Client: How does an antibody grip a site that is mostly loop, where backbone groups and sulfur-bearing side chains sit among charges of both signs? My target is a Streptomyces DUF7848 domain-containing protein.

Target: MKTVIRSKEWVSEPDPGRAAAPASRRMVCDMCGEASPKSALLEAAQTWQLQHAAADPTHHSYTEVTTRPWRARTNGPA

Starting Fv: VH: EVKLVESGPELKKPGETVKISCKASGFEFEEHNMNWVKQAPGKGLKWMGWIITAIGKPTYADDFKGRFAFSLETSASTAYLQINNLKNEDTATYFCARFMLRRRGDSYWGQGTTLTVSS VL: DIVMTQAPATLSVTPGDRVSLSCRASQSVGKHLYWYQQKSHESPRLLLKYASERFSGIPSRFSGSGSGSDFTLTINSVEPEDVGMYYCQNYQNMRITFGGGTKLEIK

Co-folded model of the target and the binder:
């Protein structure tokens, strides 16, 4: 995303991976509040979700939570 | 070994605020919700609500909507119960607990925090 | 709103007695019913899960039965260490409800 704030062009972008952690993902059961372990892989969270639902079929609603590092920088010269 | 360790006893006056802590260890804090339970002297257990630790979302039982707030310090694996504008009827033992909501799981309770509210 | 009603409120017994504690839900909870024991000045501990399954380390004298809205905790041969409060607990509709409790005491 690019925009102008206080006469400078600002850029919002994903952090290219210096000291930033990779994206992490969880599934959170909306019915009981239990959550999958953090993982970079959505498939791992989905596997947990399906195992959780199989153990209790009334737990059918989930929220995906994703955390990703981002950075803001200026384009020079502004 | 799963442990829930609550803060020590509190003596307060009506109108004051108290904040009770529950420090968790031996499990992944963000994978399990944290419940709060009130037990007035000589009375039964009353569920106050829970907080979904993965996202910090509280749910309060109807009798505990208002003066009660659940919060977290995730980096310290700690849940908090805050009671504002204390009343004499808030005198009770307060437990944090991780409940069995599924067929395969465990139930763990803190040791309880005794709160006395008196003028 | 689910109301959990426990009976009797107090049960006075002699060691060795077979006793039954009742828990009734105001609407069906299936098998989502849990039994807890709380001894004086202690935190509650889980006895039975899913109406009838003993939790790890719970003596075989404790058993549970029922489904839907009527549940029973049975202690086949009461021991002096069983003195305390017994609570049923359910989970339904994102709410947890405890019964009022049954006090078990020795005559």
């Amino acid at each position: 995303m690019k925009t102008v704030i206080r006469s400078k062009e600002w850029v919002s972008e994903p952090d290219p991976g210096r000291a930033a952690a990779p994206a992490s993902r969880r599934m959170v059961c909306d019915m009981c509040g239990e959550a999958s372990p953090k993982s970079a892989l959505l498939e791992a969270a989905q596997t947990w979700q399906l195992q959780h639902a199989a153990a209790d079929p009334t737990h059918h609603s989930y929220t995906e939570v994703t955390t990703r590092p981002w950075r803001a920088r200026t384009n020079g010269p502004a | 070994e799963v442990k829930l360790v609550e803060s020590g006893p509190e003596l307060k006056k009506p109108g004051e605020t108290v904040k009770i802590s529950c420090k968790a260890s031996g499990f992944e804090f963000e994978e399990h919700n944290m419940n709060w339970v009130k037990q007035a002297p000589g009375k039964g257990l009353k569920w106050m609500g829970w907080i979904i630790t993965a996202i910090g979302k509280p749910t309060y039982a109807d009798d505990f909507k208002g003066r009660f707030a659940f919060s977290l310090e995730t980096s310290a694996s700690t849940a908090y119960l805050q009671i504002n504008n204390l009343k004499n009827e808030d005198t009770a033992t307060y437990f944090c607990a991780r409940f069995m909501l599924r067929r395969r799981g465990d139930s763990y309770w803190g040791q309880g925090t005794t709160l006395t509210v008196s003028s | 709103d689910i109301v959990m009603t426990q009976a009797p409120a107090t049960l006075s017994v002699t060691p060795g007695d077979r006793v039954s504690l009742s828990c009734r839900a105001s609407q069906s909870v299936g098998k989502h019913l849990y039994w807890y024991q709380q001894k004086s000045h202690e935190s509650p501990r889980l006895l039975l899960k899913y109406a009838s399954e003993r939790f790890s380390g719970i003596p075989s004298r404790f058993s549970g039965s029922g489904s839907g809205s009527d549940f029973t905790l049975t202690i086949n041969s009461v021991e002096p260490e069983d003195v305390g409060m017994y609570y049923c607990q359910n989970y339904q509709n994102m709410r947890i409800t405890f019964g009022g409790g049954t006090k078990l005491e020795i005559k």

Consultant: It has to combine hydrogen bonding with nonpolar packing while accommodating those charges. All structures and outcomes here come from computation, with nothing measured at the bench. Numbering is sequential along each chain, and each mutant is compared with the template, meaning the best design so far.

Client: Heavy-chain Trp50 and Ile55, in CDR-H2, rest against target Cys32 and Val65, respectively. Should I expect Trp50→Asp + Ile55→Ala to leave binding intact, or change it?

Consultant: Expect a large change for the worse. No reliable bound arrangement emerges, so the new contacts are unknown. Removing nonpolar surface probably hurts, but either substitution could be responsible.

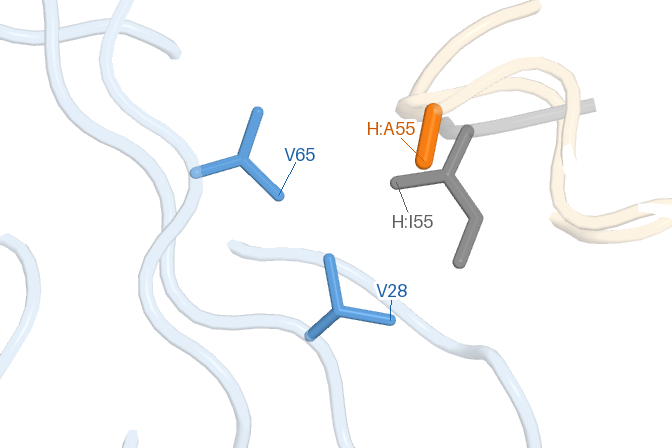
Heavy-chain Ile55→Ala, with the old side chain gray, the new one orange, and target Val28 and Val65 blue. Each close-up shows one of several predicted models, with close polar atoms joined by dashes; only those that persist from model to model count as bonds in the text.

Client: Heavy-chain Arg102, in CDR-H3, forms a salt bridge with target Glu34 and hydrogen-bonds to target His52. Light-chain Tyr91, in CDR-L3, hydrogen-bonds to the target's Met31 backbone. What is the impact of Arg102→Ser + Tyr91→Phe?

Consultant: Predicted binding strength increases, and this becomes the template. Ser102 hydrogen-bonds to target Glu34, Phe91 lies against target Cys32, and heavy-chain Arg103 gains a backbone hydrogen bond with target Asp56. The smaller serine may let CDR-H3 settle, though the phenylalanine's packing could matter as much.

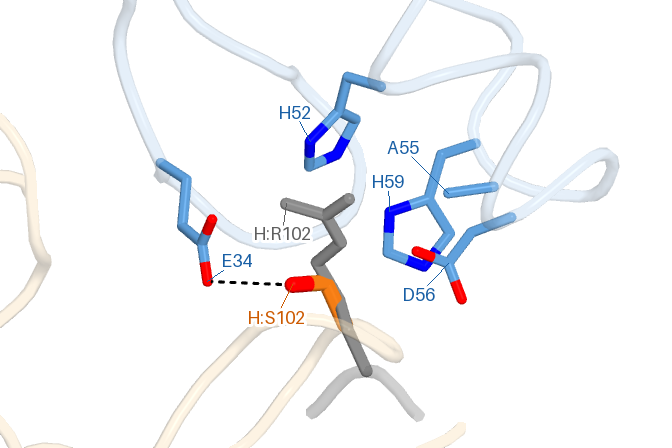
Heavy-chain Arg102→Ser with target Glu34, His52 and Asp56.

Client: Heavy-chain Glu31, in CDR-H1, pairs backbone to backbone with target Ala35 and touches target Ser36 and Pro37. Light-chain Tyr50, in CDR-L2, grazes target Asp56. Would Glu31→Ile + Tyr50→Asn bind less well than the template?

Consultant: Yes, less well, by prediction. Ile31 keeps the backbone bond but loses target Ser36, and Asn50 makes no lasting contact. Nearby salt bridges rearrange, and heavy-chain Arg103 stops packing against target Asp56. The lost packing may be the cost.

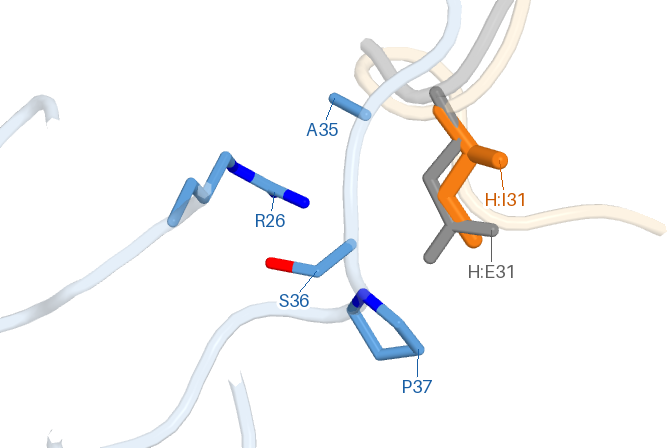
Heavy-chain Glu31→Ile with target Ala35, Ser36 and Pro37.

Client: From those same contacts, what's the verdict on heavy-chain Glu31→Leu + light-chain Tyr50→Asn?

Consultant: Unfavorable: weaker predicted binding. The backbone bond again survives while packing against target Ser36 and Asp56 goes. A nonpolar residue may suit heavy-chain position 31 poorly, but both mutants share Tyr50→Asn, which could explain both results.

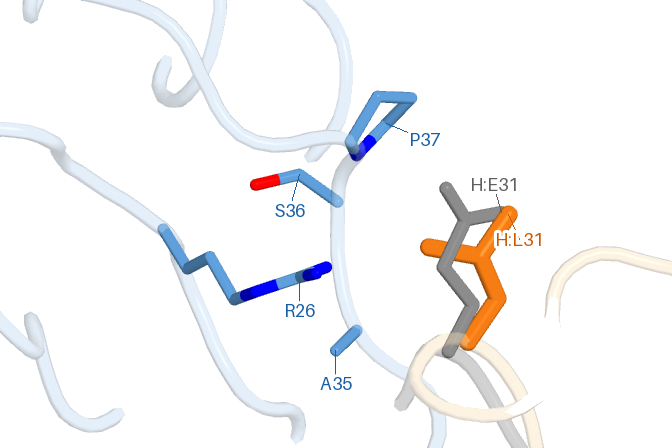
Heavy-chain Glu31→Leu with target Ala35, Ser36 and Pro37.

Client: Heavy-chain Asn33, in CDR-H1, hydrogen-bonds to the target's Cys32 backbone, and light-chain Tyr50 still skims target Asp56. Does Asn33→Asp + Tyr50→Lys improve recognition?

Consultant: No, modelled recognition worsens sharply, and the antibody cannot be placed with confidence. Aspartate lacks asparagine's hydrogen-bond donor and might be repelled by a backbone carbonyl, although the lysine may also contribute.

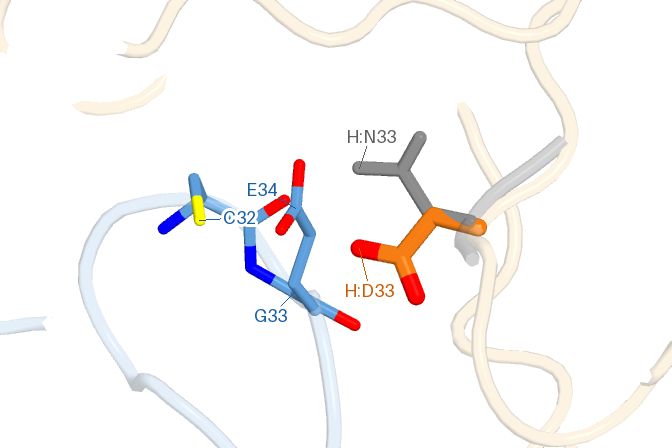
Heavy-chain Asn33→Asp, laid onto the template's pose, with target Cys32, Gly33 and Glu34.

Client: Heavy-chain Glu31 lies along target Ala35 to Pro37, and heavy-chain His32 just brushes target Glu34. Will the target be bound less tightly after Glu31→Arg + His32→Tyr?

Consultant: No, more tightly in the prediction, so both substitutions join the template. Arg31 keeps the old contacts and adds a hydrogen bond to the target's Ala35 backbone, while Tyr32 leans on target Glu34. Heavy-chain Glu28 and Glu30 now pair with target Arg26, though Glu30 releases target Lys38. The added donor and larger ring plausibly hold the loop better together.

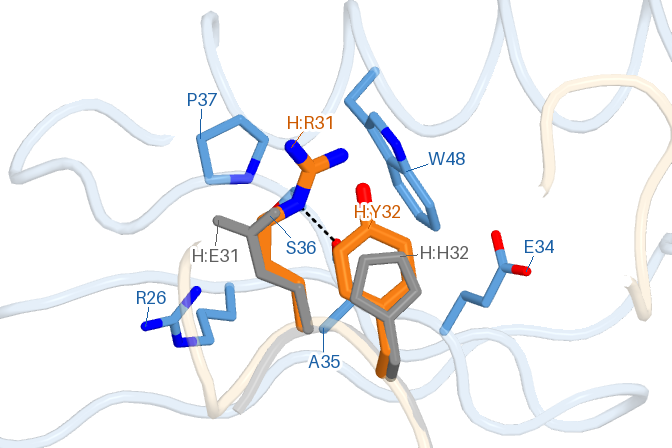
Heavy-chain Glu31→Arg + His32→Tyr with target Glu34, Ala35, Ser36 and Pro37.

Client: Heavy-chain Ser102 hydrogen-bonds to target Glu34. Heavy-chain Arg103 touches target Ala55 and Asp56, with a backbone hydrogen bond to the latter. Should I expect Ser102→Ala + Arg103→Pro to change binding?

Consultant: Yes, expect a change for the worse. Ala102 scarcely reaches target Glu34 and His52, and Pro103 has no stable contact. Alanine lacks the hydroxyl and proline the backbone NH, so lost hydrogen bonding is a likely cause.

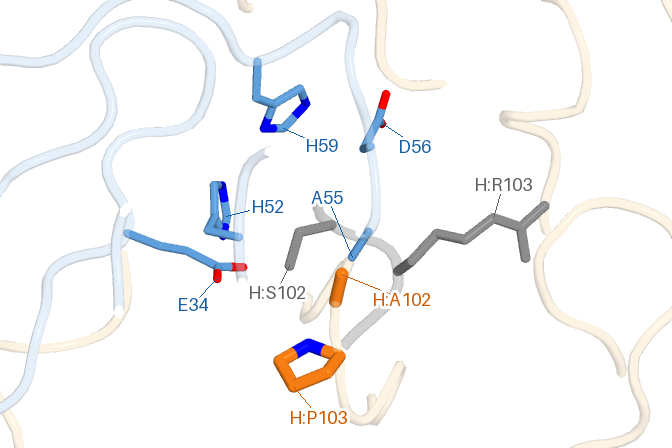
Heavy-chain Ser102→Ala + Arg103→Pro with target Glu34, His52, Ala55 and Asp56.

Client: Heavy-chain Asn33 bonds to the target's Cys32 backbone, and light-chain Met94, in CDR-L3, sits against target Met31. How does Asn33→Ser + Met94→Arg affect binding strength?

Consultant: Computed binding strength increases, making this the template. Ser33 preserves the bond. Arg94 packs against target Asp30 and Met31 and hydrogen-bonds to that aspartate's backbone. Elsewhere, heavy-chain Ala54 meets target Val28, while heavy-chain Arg31 nears the like-charged target Arg26. Arg94 seems to offer methionine's reach plus a donor, but its share of the gain is not isolated.

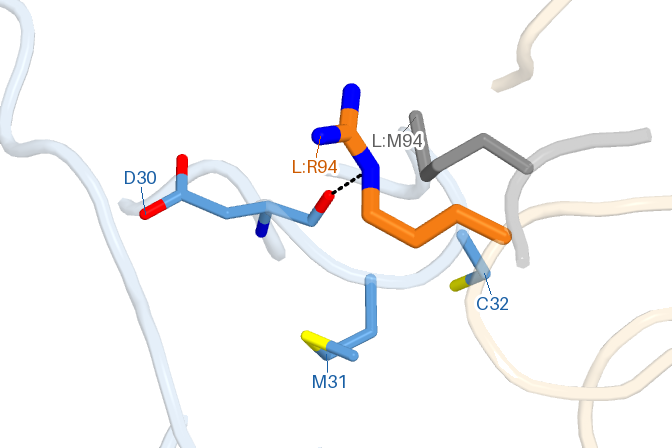
Light-chain Met94→Arg with target Asp30, Met31 and Cys32.

Client: Neither heavy-chain Gly105, in CDR-H3, nor light-chain Asn93, in CDR-L3, consistently touches the target. What's the verdict on Gly105→Ser + Asn93→Gly?

Consultant: Indifferent: no real predicted change, so the template stays. Gly93 remains out of contact, and Ser105 adds a hydrogen bond to target Glu34. The contacts don't explain why that brings no gain.

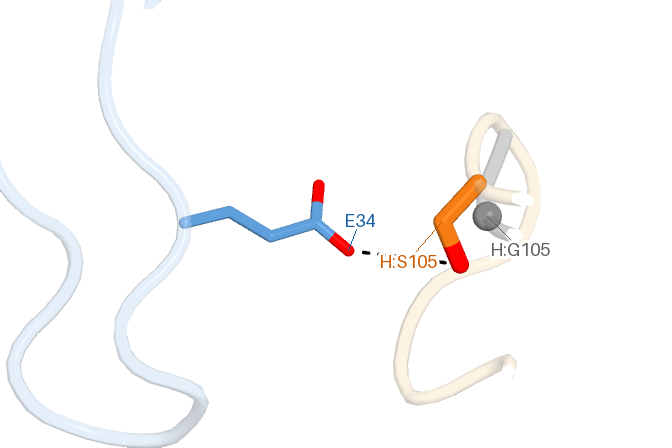
Heavy-chain Gly105→Ser with target Glu34.

Client: Heavy-chain Arg104 grazes target Gln51, and light-chain Ile96 has no regular target partner. Does Arg104→Leu + Ile96→Val improve recognition?

Consultant: No; modelled recognition is essentially unaffected, and neither is kept. Neither new residue holds a contact, suggesting that these CDR3 positions contribute little directly.

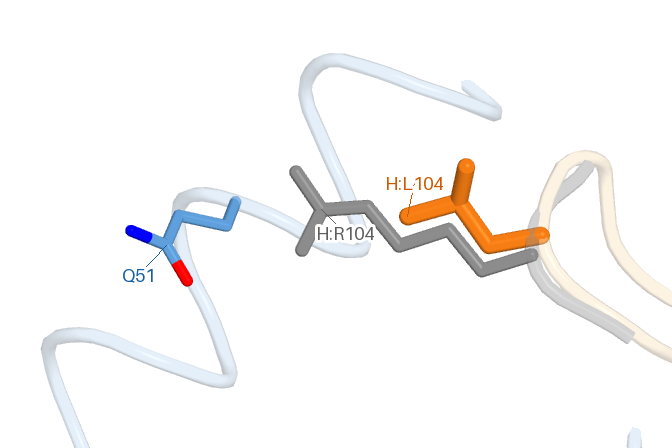
Heavy-chain Arg104→Leu with target Gln51.

Client: Heavy-chain Arg31 and Tyr32 cover the target loop from Glu34 to Pro37. Will the target be bound less tightly after Arg31→Phe + Tyr32→Gln?

Consultant: Yes, far less tightly, the prediction says, with no dependable complex to inspect. Losing arginine's donor and tyrosine's ring together probably outweighs any relief of repulsion from target Arg26.

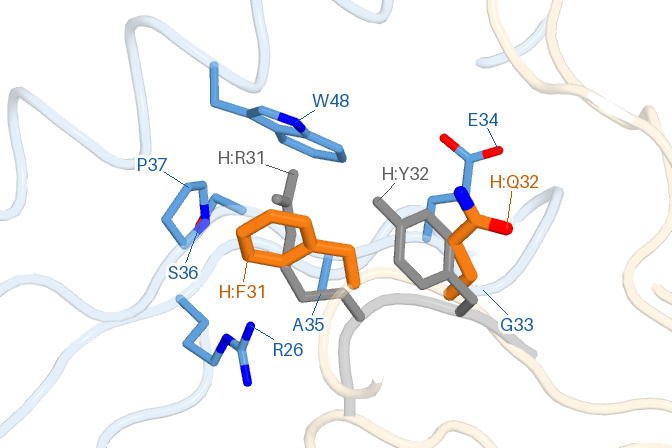
Heavy-chain Arg31→Phe + Tyr32→Gln with target Arg26, Glu34, Ala35 and Pro37.

Client: Heavy-chain Glu30 currently forms salt bridges with target Arg26 and Lys38, and heavy-chain Ala54 touches target Val28. Should Glu30→Pro + Ala54→Leu leave binding intact, or change it?

Consultant: It is predicted to leave binding about intact, and the template stands. Pro30 only brushes target Ala35, while Leu54 spreads over target Arg26, Val28 and Val65. Added packing may offset the lost salt bridges, or neither may matter much.

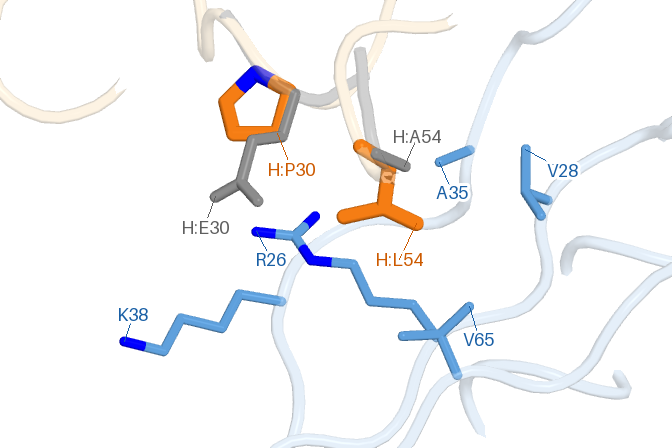
Heavy-chain Glu30→Pro + Ala54→Leu with target Arg26, Val28, Lys38 and Val65.

Client: Heavy-chain Arg103 contacts target Ala55 and Asp56, and light-chain Arg94 contacts target Asp30 and Met31. Would Arg103→Asn + Arg94→His bind less well than the template?

Consultant: Yes, less well in the model. Asn103 touches target Ala55 and bonds to its backbone but loses target Asp56. His94 keeps the backbone bond to target Asp30 without packing against it. Long, positive side chains may better suit these acidic neighborhoods.

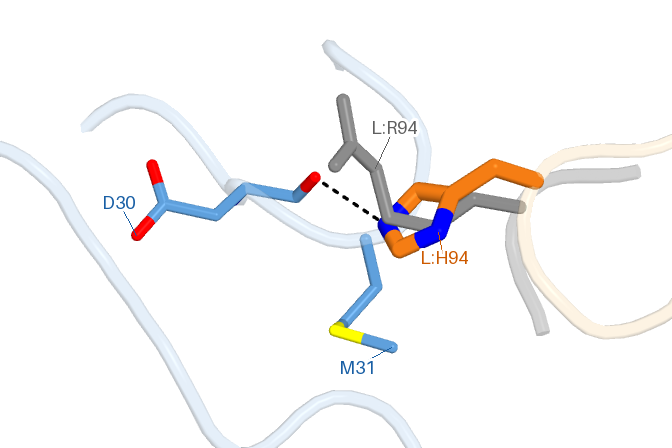
Light-chain Arg94→His with target Asp30 and Met31.

Client: Heavy-chain Trp50 covers target Met31 and Cys32, and heavy-chain Ile52 rests on target Gly33. What's the verdict on Trp50→Tyr + Ile52→Thr?

Consultant: Unfavorable: weaker computed binding. Thr52 still meets target Gly33, but Tyr50 only skims the loop. Heavy-chain Ala54 and Ser102 also lose their holds on target Val28 and Glu34. The smaller ring probably cannot replace the broad indole, though the threonine may share responsibility.

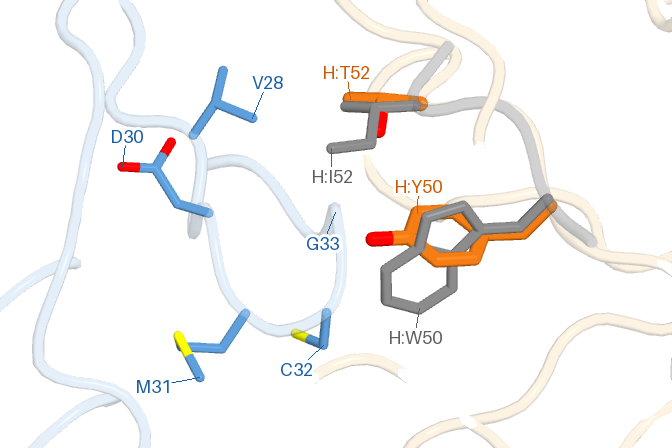
Heavy-chain Trp50→Tyr + Ile52→Thr with target Met31, Cys32 and Gly33.

Client: With heavy-chain Trp50 on target Met31 and Cys32, and heavy-chain Ser102 bonded to target Glu34, does Trp50→Met + Ser102→Gln improve recognition?

Consultant: No, predicted recognition worsens. Met50 hardly reaches target Cys32. Gln102 trades target Glu34 for hydrogen bonds with target His52 and Asp56, while heavy-chain Arg103 loses its backbone bond. The new bonds apparently fail to repay those losses.

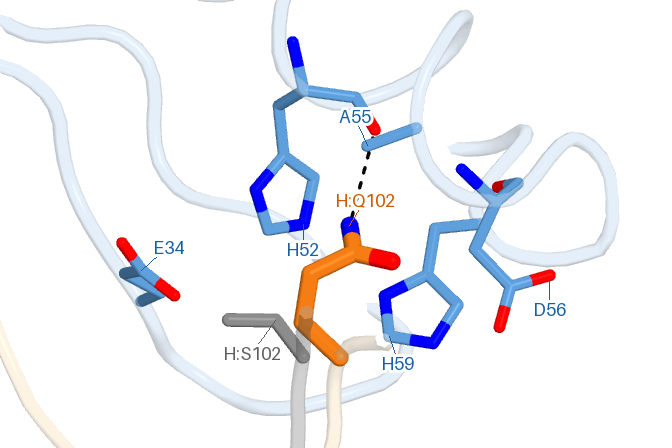
Heavy-chain Ser102→Gln with target Glu34, His52 and Asp56.

Client: Which design comes out best overall?

Consultant: The one carrying heavy-chain Glu31→Arg + His32→Tyr + Asn33→Ser + Arg102→Ser and light-chain Tyr91→Phe + Met94→Arg. It is predicted to bind far better than the starting antibody, with moderate confidence in the modelled interface.

Its sequence: VH: EVKLVESGPELKKPGETVKISCKASGFEFERYSMNWVKQAPGKGLKWMGWIITAIGKPTYADDFKGRFAFSLETSASTAYLQINNLKNEDTATYFCARFMLSRRGDSYWGQGTTLTVSS VL: DIVMTQAPATLSVTPGDRVSLSCRASQSVGKHLYWYQQKSHESPRLLLKYASERFSGIPSRFSGSGSGSDFTLTINSVEPEDVGMYYCQNFQNRRITFGGGTKLEIK

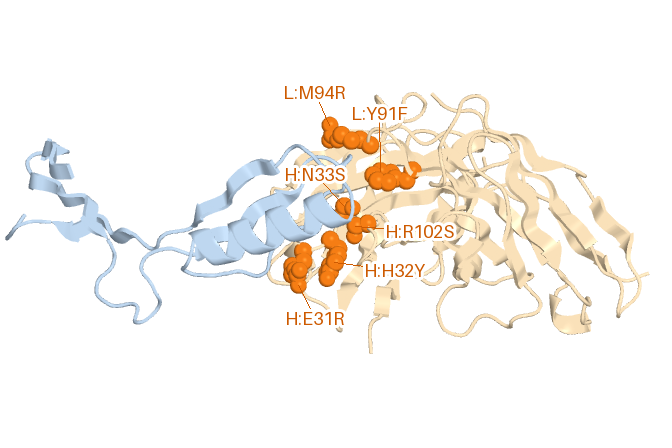
The whole final complex, with the target pale blue, the binder pale orange, and side chains that differ from the start as orange spheres.

Client: So what does this target want from a binder?

Consultant: The predictions favor close packing and hydrogen bonds to the backbone along the target loop from Asp30 to Pro37. Around target Met31 and Cys32, that means aromatic rings at heavy-chain Trp50 and light-chain Phe91, supported by heavy-chain Leu101 and Ile52. In CDR-H1, it means a long donor at heavy-chain position 31, an aromatic at 32 and a small neutral donor at 33. They also favor a small hydroxyl at heavy-chain 102 for target Glu34, and arginines at heavy-chain 103 and light-chain 94 beside the target's aspartates.

Because substitutions come in pairs, these individual preferences are inferences. Heavy-chain positions 30, 54, 104 and 105 and light-chain 93 and 96 appear more tolerant. The predictions argue against shrinking heavy-chain Trp50, replacing light-chain Tyr50, or giving the heavy chain a nonpolar residue at 31, an acid at 33 or proline at 103.